The target is a bacterial protein annotated as a putative flavin-nucleotide-binding protein, possibly just one domain of it.

Target sequence: MRKMTETEINELVKNSNWATICTVTPDGLPYAIEATYFIDGKYIGFMINPRGRTMQNLKHNPNLILKITQASGDLSKWAGVSLFGTGQNITDSDAIRKGWELLGEVMNTDYTTVTEKCNNTEQRSPYLKCTISQITGRSS

The site combines helices, strands and loops, and offers aromatic, aliphatic and charged side chains. Our binder is a 74-residue minibinder.

Starting sequence: SDEEERDRLRAAFQEALAEFLAGNLSPEEREAKESELKGFLLMFMVQRGGDGVSTEEEREQQEELEEDYREAMQ

Here is the predicted structure of the unmutated complex.
Amino acid sequence: MRKMTETEINELVKNSNWATICTVTPDGLPYAIEATYFIDGKYIGFMINPRGRTMQNLKHNPNLILKITQASGDLSKWAGVSLFGTGQNITDSDAIRKGWELLGEVMNTDYTTVTEKCNNTEQRSPYLKCTISQITGRSS
Amino acid sequence: SDEEERDRLRAAFQEALAEFLAGNLSPEEREAKESELKGFLLMFMVQRGGDGVSTEEEREQQEELEEDYREAMQ
Repeated sequence: MRKMTETEINELVKNSNWATICTVTPDGLPYAIEATYFIDGKYIGFMINPRGRTMQNLKHNPNLILKITQASGDLSKWAGVSLFGTGQNITDSDAIRKGWELLGEVMNTDYTTVTEKCNNTEQRSPYLKCTISQITGRSS
Repeated sequence: SDEEERDRLRAAFQEALAEFLAGNLSPEEREAKESELKGFLLMFMVQRGGDGVSTEEEREQQEELEEDYREAMQ
């Protein structure tokens, strides 16, 4: 195994759009879910369950790791990137709308009309914005 | 409430699905309606599914909506 170059890391992050979100419970235990991410400027964003455990964990401890992995079926080629940082639940309505637009670009779908029709953002923002401070990567 | 919002989203999905299945849409309208249906499924999943809070009933409802969508796209 070897250390990935910055270029290899950037290409993997730009093209994967699927990550494990690792947070810490109030009792200090690991917790993880998987979700589709989008890039919002220098941030990595997710639209996730606003009432879920991930958001609750981040209220107590904002630290997280995002883990992005790829592996061939026979495991002969693989890559793993860890992004260390903090997560914030974004409640600004314009930012939430931008998050849905960006996710829609990743998923090739327009979600913004649906969100406006259903008023689903007022007290329950799904937007998790991740500020990344350190990145490491290893590969085959 | 969360239950009221879920019911509203479900009703909106069913209404959009009925319009899609009626077959009166132009090709462009049909494509837009398909994107709308995908949007409801994701919104329903994000607002109600996963991450340690969904009930068995909520998971069954999610699976039903996804199945209805798949059948409509055939």

All structures and binding outcomes here come from computation, and none is measured. Mutations are always in the binder, and each mutant is compared with the parent, the best design so far.

Problem: The starting design has no reliable modelled placement. What happens if we change methionine 43 to arginine in helix 2 and valine 53 to threonine in a loop?

Solution: The mutant comes out behind in the prediction. Neither design docks convincingly, so no contacts explain why.

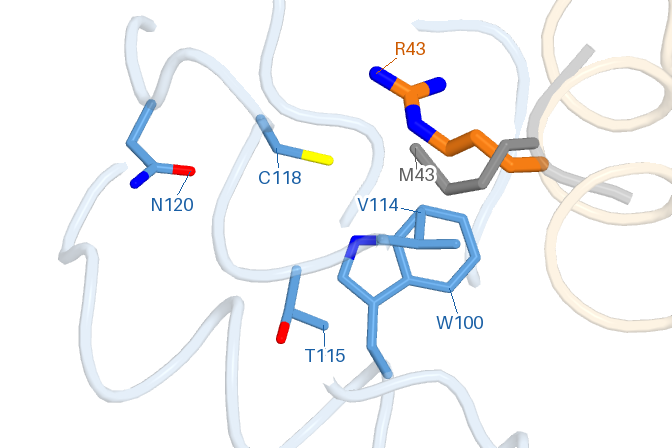
Methionine 43 to arginine near target Trp100 and Val114, with the old side chain gray, the new one orange and target residues blue. The close-ups each come from a single predicted structure, whose polar contacts are dashed; the description keeps to bonds found in a majority of the models.

Problem: What about aspartate 2 to threonine in helix 1, with serine 35 to threonine in helix 2?

Solution: The pair is predicted to be deleterious. It removes a negative charge, but the placement remains too uncertain to interpret.

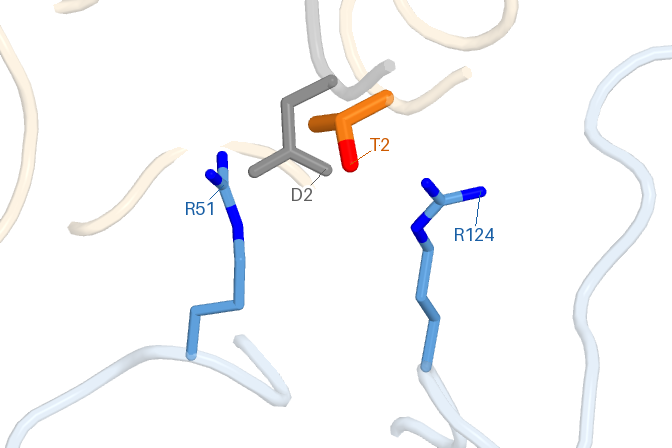
Aspartate 2 to threonine, with target Arg51 and Arg124.

Problem: How do aspartate 2 to leucine, glycine 39 to alanine in helix 2, and valine 53 to methionine fare?

Solution: They are predicted to weaken binding. The added hydrophobic surface yields no dependable pose.

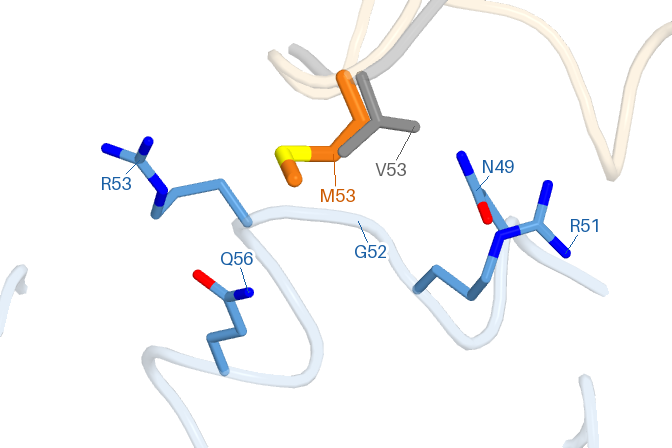
Valine 53 to methionine, with target Arg51, Gly52 and Arg53.

Problem: What follows from aspartate 2 to glutamate, leucine 9 to phenylalanine in helix 1, and glutamine 47 to valine in helix 2?

Solution: This mutant comes out far ahead in the prediction and becomes the parent. An interface emerges: Glu2 forms a salt bridge with target Arg51, Phe9 rests on target Cys118, and Val47 meets target Pro50 and Trp100. Glutamate's longer reach and valine's nonpolar surface plausibly suit those partners, but the mutations share the credit.

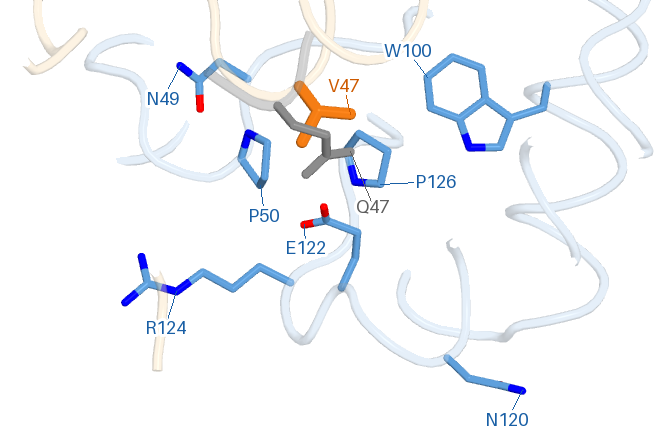
Glutamine 47 to valine, with target Pro50 and Trp100.

Problem: What if we change leucine 42 to phenylalanine in helix 2 and glycine 52 to tyrosine in the loop?

Solution: Predicted binding weakens sharply, and the pose becomes unreliable. In the parent, Leu42 lies against target Tyr111, while Gly52 grazes target Tyr31 and Arg53. Either ring may be hard to accommodate.

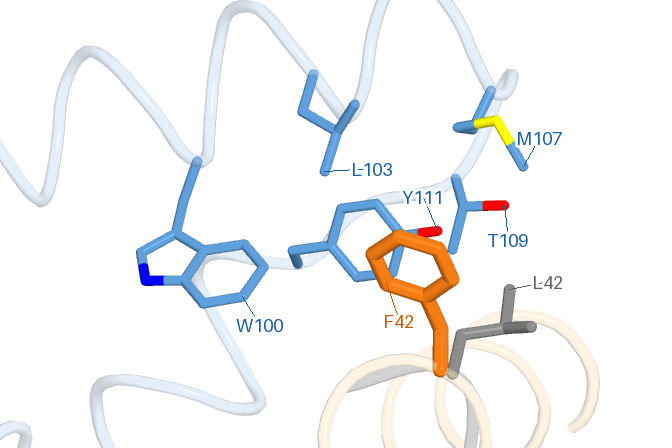
Leucine 42 to phenylalanine, with target Leu103, Met107 and Tyr111.

Problem: How about glutamate 5 to valine in helix 1, with arginine 48 to glutamine in helix 2?

Solution: The mutant falls far behind in the prediction. Gln48 removes a positive charge near target Arg51, but Val5 loses Glu5's salt bridge to that arginine and makes no lasting contact. Binder Glu58 picks up a bridge to Arg51, so charge pairing alone does not explain the drop.

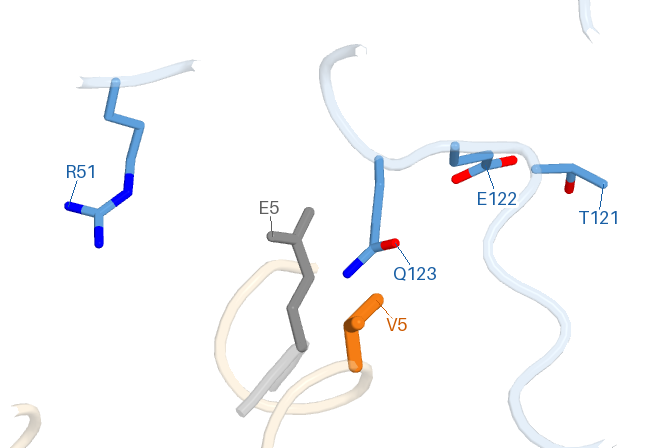
Glutamate 5 to valine, with target Arg51 and Glu122.

Problem: What do valine 47 to leucine and arginine 48 to tyrosine do?

Solution: They are predicted to strengthen binding, and both carry forward. Leu47 keeps target Trp100 and exchanges Pro50 for Pro126. Tyr48 only brushes target Asn49 and Arg51, but removes the like charge. Longer hydrophobic reach, reduced repulsion or both may help.

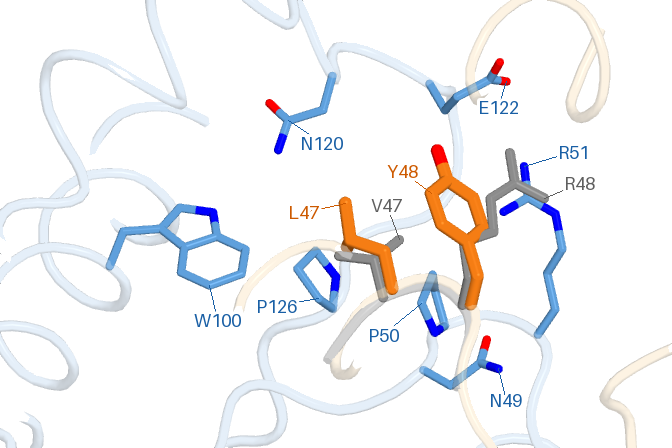
Valine 47 to leucine and arginine 48 to tyrosine, with target Arg51, Trp100 and Pro126.

Problem: Suppose we combine leucine 42 to asparagine, methionine 43 to arginine and valine 53 to threonine?

Solution: The combination is predicted to be deleterious. Asn42 still touches target Tyr111. Arg43 keeps methionine's contacts, adding a hydrogen bond to target Thr115 and a salt bridge to Glu122. Thr53 hydrogen-bonds to the backbone of target Arg51. These gains do not explain the loss, although burying polar groups can cost more than their bonds repay.

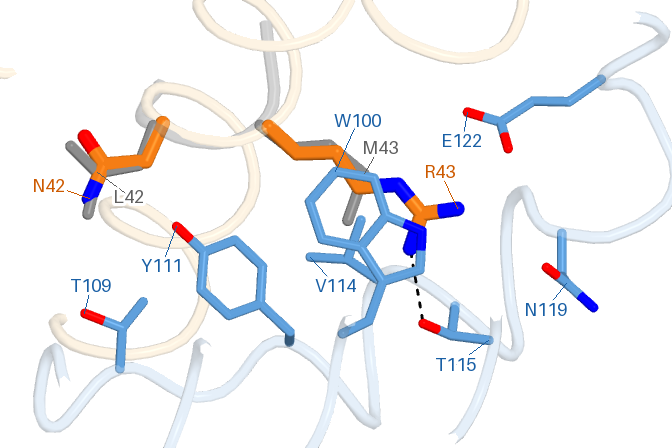
Methionine 43 to arginine and leucine 42 to asparagine, with target Tyr111, Thr115 and Glu122.

Problem: And phenylalanine 9 to leucine, with methionine 43 to arginine and valine 53 to threonine?

Solution: This mutant lands far behind in the prediction and no longer docks reliably. The mutations touch separate patches: Phe9 against target Cys118, Met43 against Trp100 and its neighbors, and Val53 against Arg51 and Gly52. This result alone cannot say which matters.

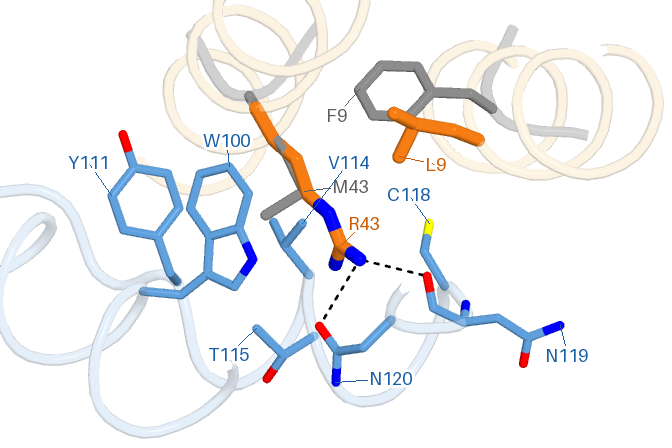
Methionine 43 to arginine and phenylalanine 9 to leucine, with target Trp100 and Cys118.

Problem: What comes of phenylalanine 9 to tyrosine, leucine 47 to phenylalanine and glycine 52 to glutamate?

Solution: They are predicted to weaken binding. Tyr9 keeps target Cys118, Phe47 adds Pro50 and Arg124, and Glu52 pairs with Arg53. However, binder Asp51 loses its backbone hydrogen bond to target Tyr31 and its packing against Thr54. Replacing the flexible glycine may distort the loop.

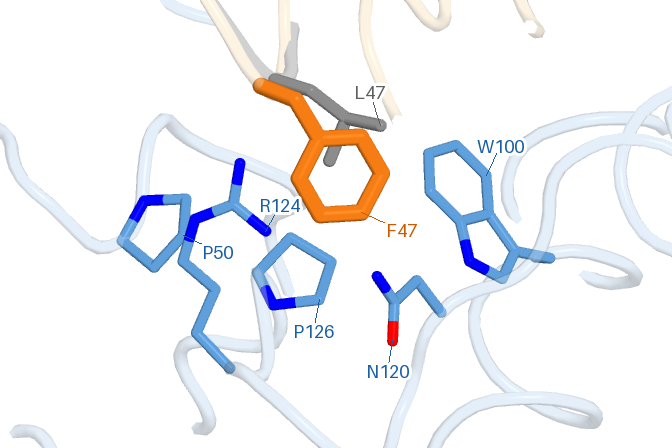
Leucine 47 to phenylalanine, with target Pro50, Trp100 and Arg124.

Problem: How do lysine 33 to tryptophan in helix 2 and aspartate 51 to leucine in the loop fare?

Solution: The pair is predicted to be strongly deleterious, leaving no trustworthy pose. Lys33 sits near the like-charged target Lys117, whereas Asp51 hydrogen-bonds to target Tyr31, Arg53 and Thr54. Leucine's side chain cannot form such bonds, making it the likelier cause.

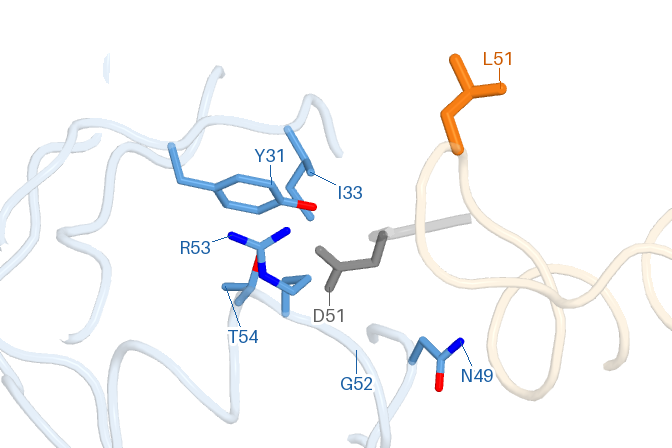
Aspartate 51 to leucine, overlaid on the parent's pose, with target Tyr31, Arg53 and Thr54.

Problem: What about glutamate 5 to arginine and alanine 12 to methionine, both in helix 1?

Solution: They are predicted to be neutral, and the parent stays. Glu5 only skims the target in this parent and Ala12 has no stable contact. Arg5 reaches target Thr121 and Gln123, and Met12 reaches Lys117 and Cys118. Perhaps offsetting this, binder Phe40 loses Lys117 and Leu47 loses Trp100.

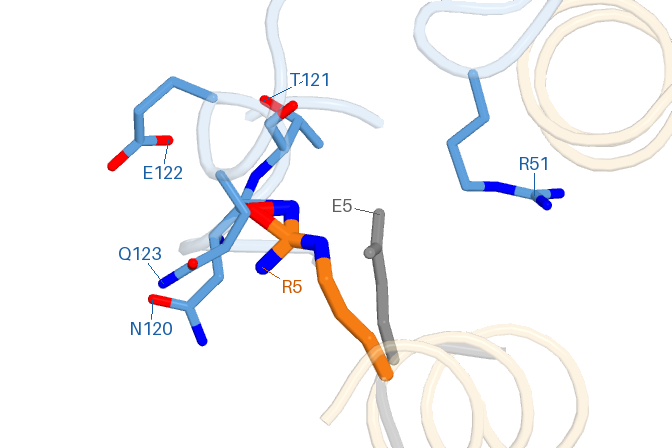
Glutamate 5 to arginine, with target Thr121 and Gln123.

Problem: What happens with glutamate 2 to phenylalanine, methionine 43 to glutamate and leucine 47 to phenylalanine?

Solution: The mutant comes out behind in the prediction. Phe2 touches target Arg51 and Arg124 but cannot form a salt bridge. Glu43 keeps Val114 while losing Trp100, Tyr111 and Thr115. These losses probably outweigh Phe47's added contacts with target Pro50 and Arg51.

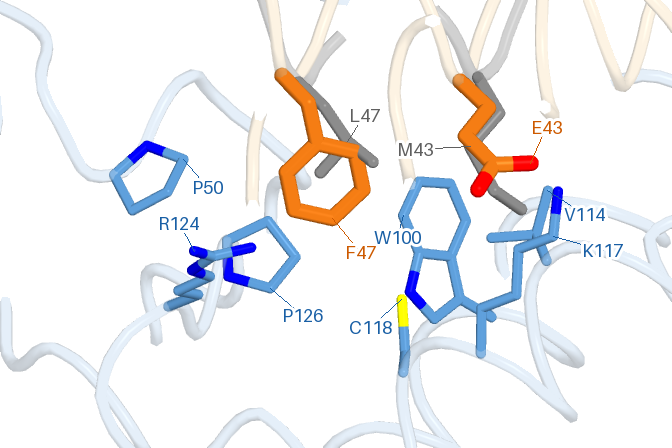
Leucine 47 to phenylalanine and methionine 43 to glutamate, with target Pro50, Trp100 and Val114.

Problem: What do phenylalanine 9 to leucine and methionine 43 to arginine do by themselves?

Solution: They are predicted to be beneficial, giving a new parent. Leu9 eases away from target Cys118, while Arg43 reaches it, lies against Trp100 and Tyr111, and hydrogen-bonds to Tyr111. Binder Leu42 gains Leu103 and Leu47 regains Pro50. The same pair fares far worse with Thr53 added, which isolates that mutation as harmful in this setting.

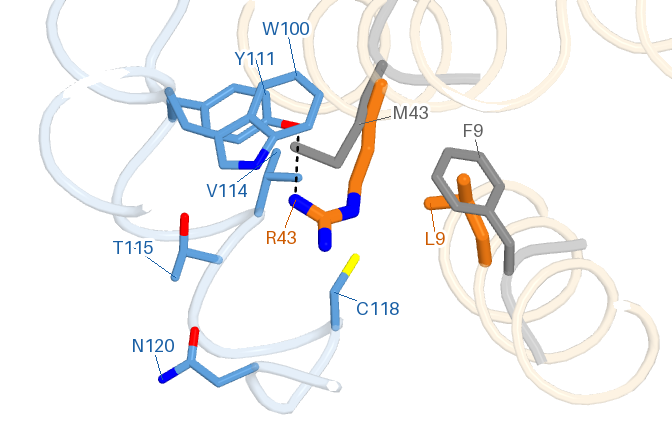
Methionine 43 to arginine and phenylalanine 9 to leucine, with target Trp100, Tyr111 and Cys118.

Problem: How about glycine 39 to alanine with leucine 42 to phenylalanine?

Solution: Predicted binding weakens. Ala39 presses on target Tyr111 and Val114, which glycine only grazes, and Phe42 adds Tyr111 to leucine's Leu103 and Met107. Yet binder Arg43 loses packing against Tyr111 and Cys118, and Ser35 loses its hydrogen bond to the backbone of target Asp110. The extra bulk may shift helix 2.

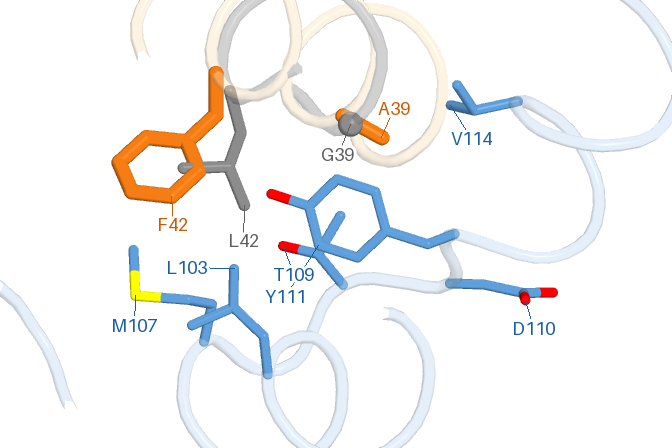
Leucine 42 to phenylalanine and glycine 39 to alanine, with target Leu103, Tyr111 and Val114.

Problem: What follows from phenylalanine 40 to methionine in helix 2, with tyrosine 48 to valine?

Solution: The mutant drops far behind in the prediction and its placement becomes uncertain. Phe40 covers target Val114, Lys117 and Cys118, while Tyr48 scarcely meets Asn49. Losing the Phe40 ring seems the likelier cause, though valine also favors helices less.

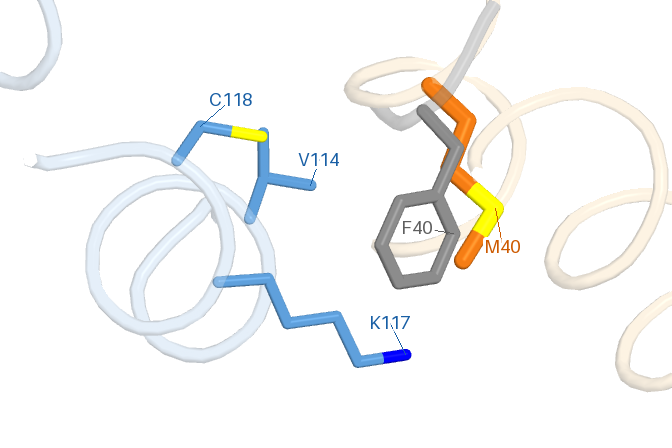
Phenylalanine 40 to methionine, with target Val114, Lys117 and Cys118.

The best design overall is the parent carrying Glu2, Arg43, Leu47 and Tyr48, with Leu9 restored. It comes out far ahead of the start in the prediction and has a confidently modelled interface.

Final sequence: SEEEERDRLRAAFQEALAEFLAGNLSPEEREAKESELKGFLLRFMVLYGGDGVSTEEEREQQEELEEDYREAMQ

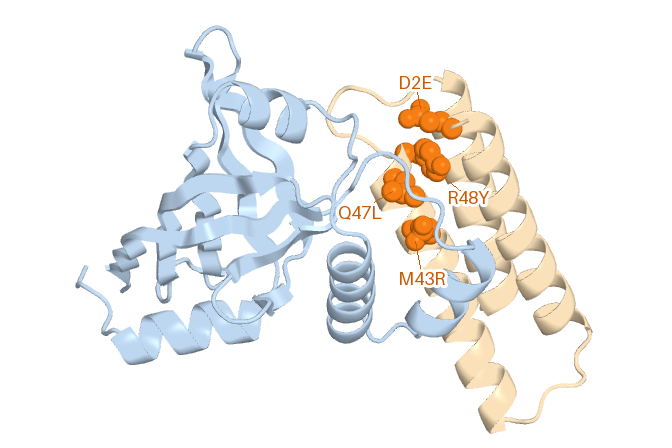
The final complex, with the target pale blue, the binder pale orange and side chains differing from the start as orange spheres.

What does this target want? The predictions favor a helix with a largely hydrophobic face: aromatic Phe40 against target Val114 and Cys118, Leu42 against Leu103 and Met107, and Val46 and Leu47 against Trp100. Binder position 43 suits a long side chain, such as arginine, that can lie along target Trp100 and bond to Tyr111. The modelled loop uses Asp51 to hydrogen-bond with target Tyr31, Arg53 and Thr54, and nonpolar Val53 to cover Arg51 and Gly52. At the edges, binder Glu2 pairs with target Arg51 and Arg124, and Glu36 with Lys117.

The clearest predicted thing to avoid is threonine at binder position 53. With less certainty, because these mutations come in groups, the predictions also disfavor enlarging Gly39 or Gly52, phenylalanine at 42 or 47, glutamate at 43, and giving up Glu2, Phe40 or Asp51.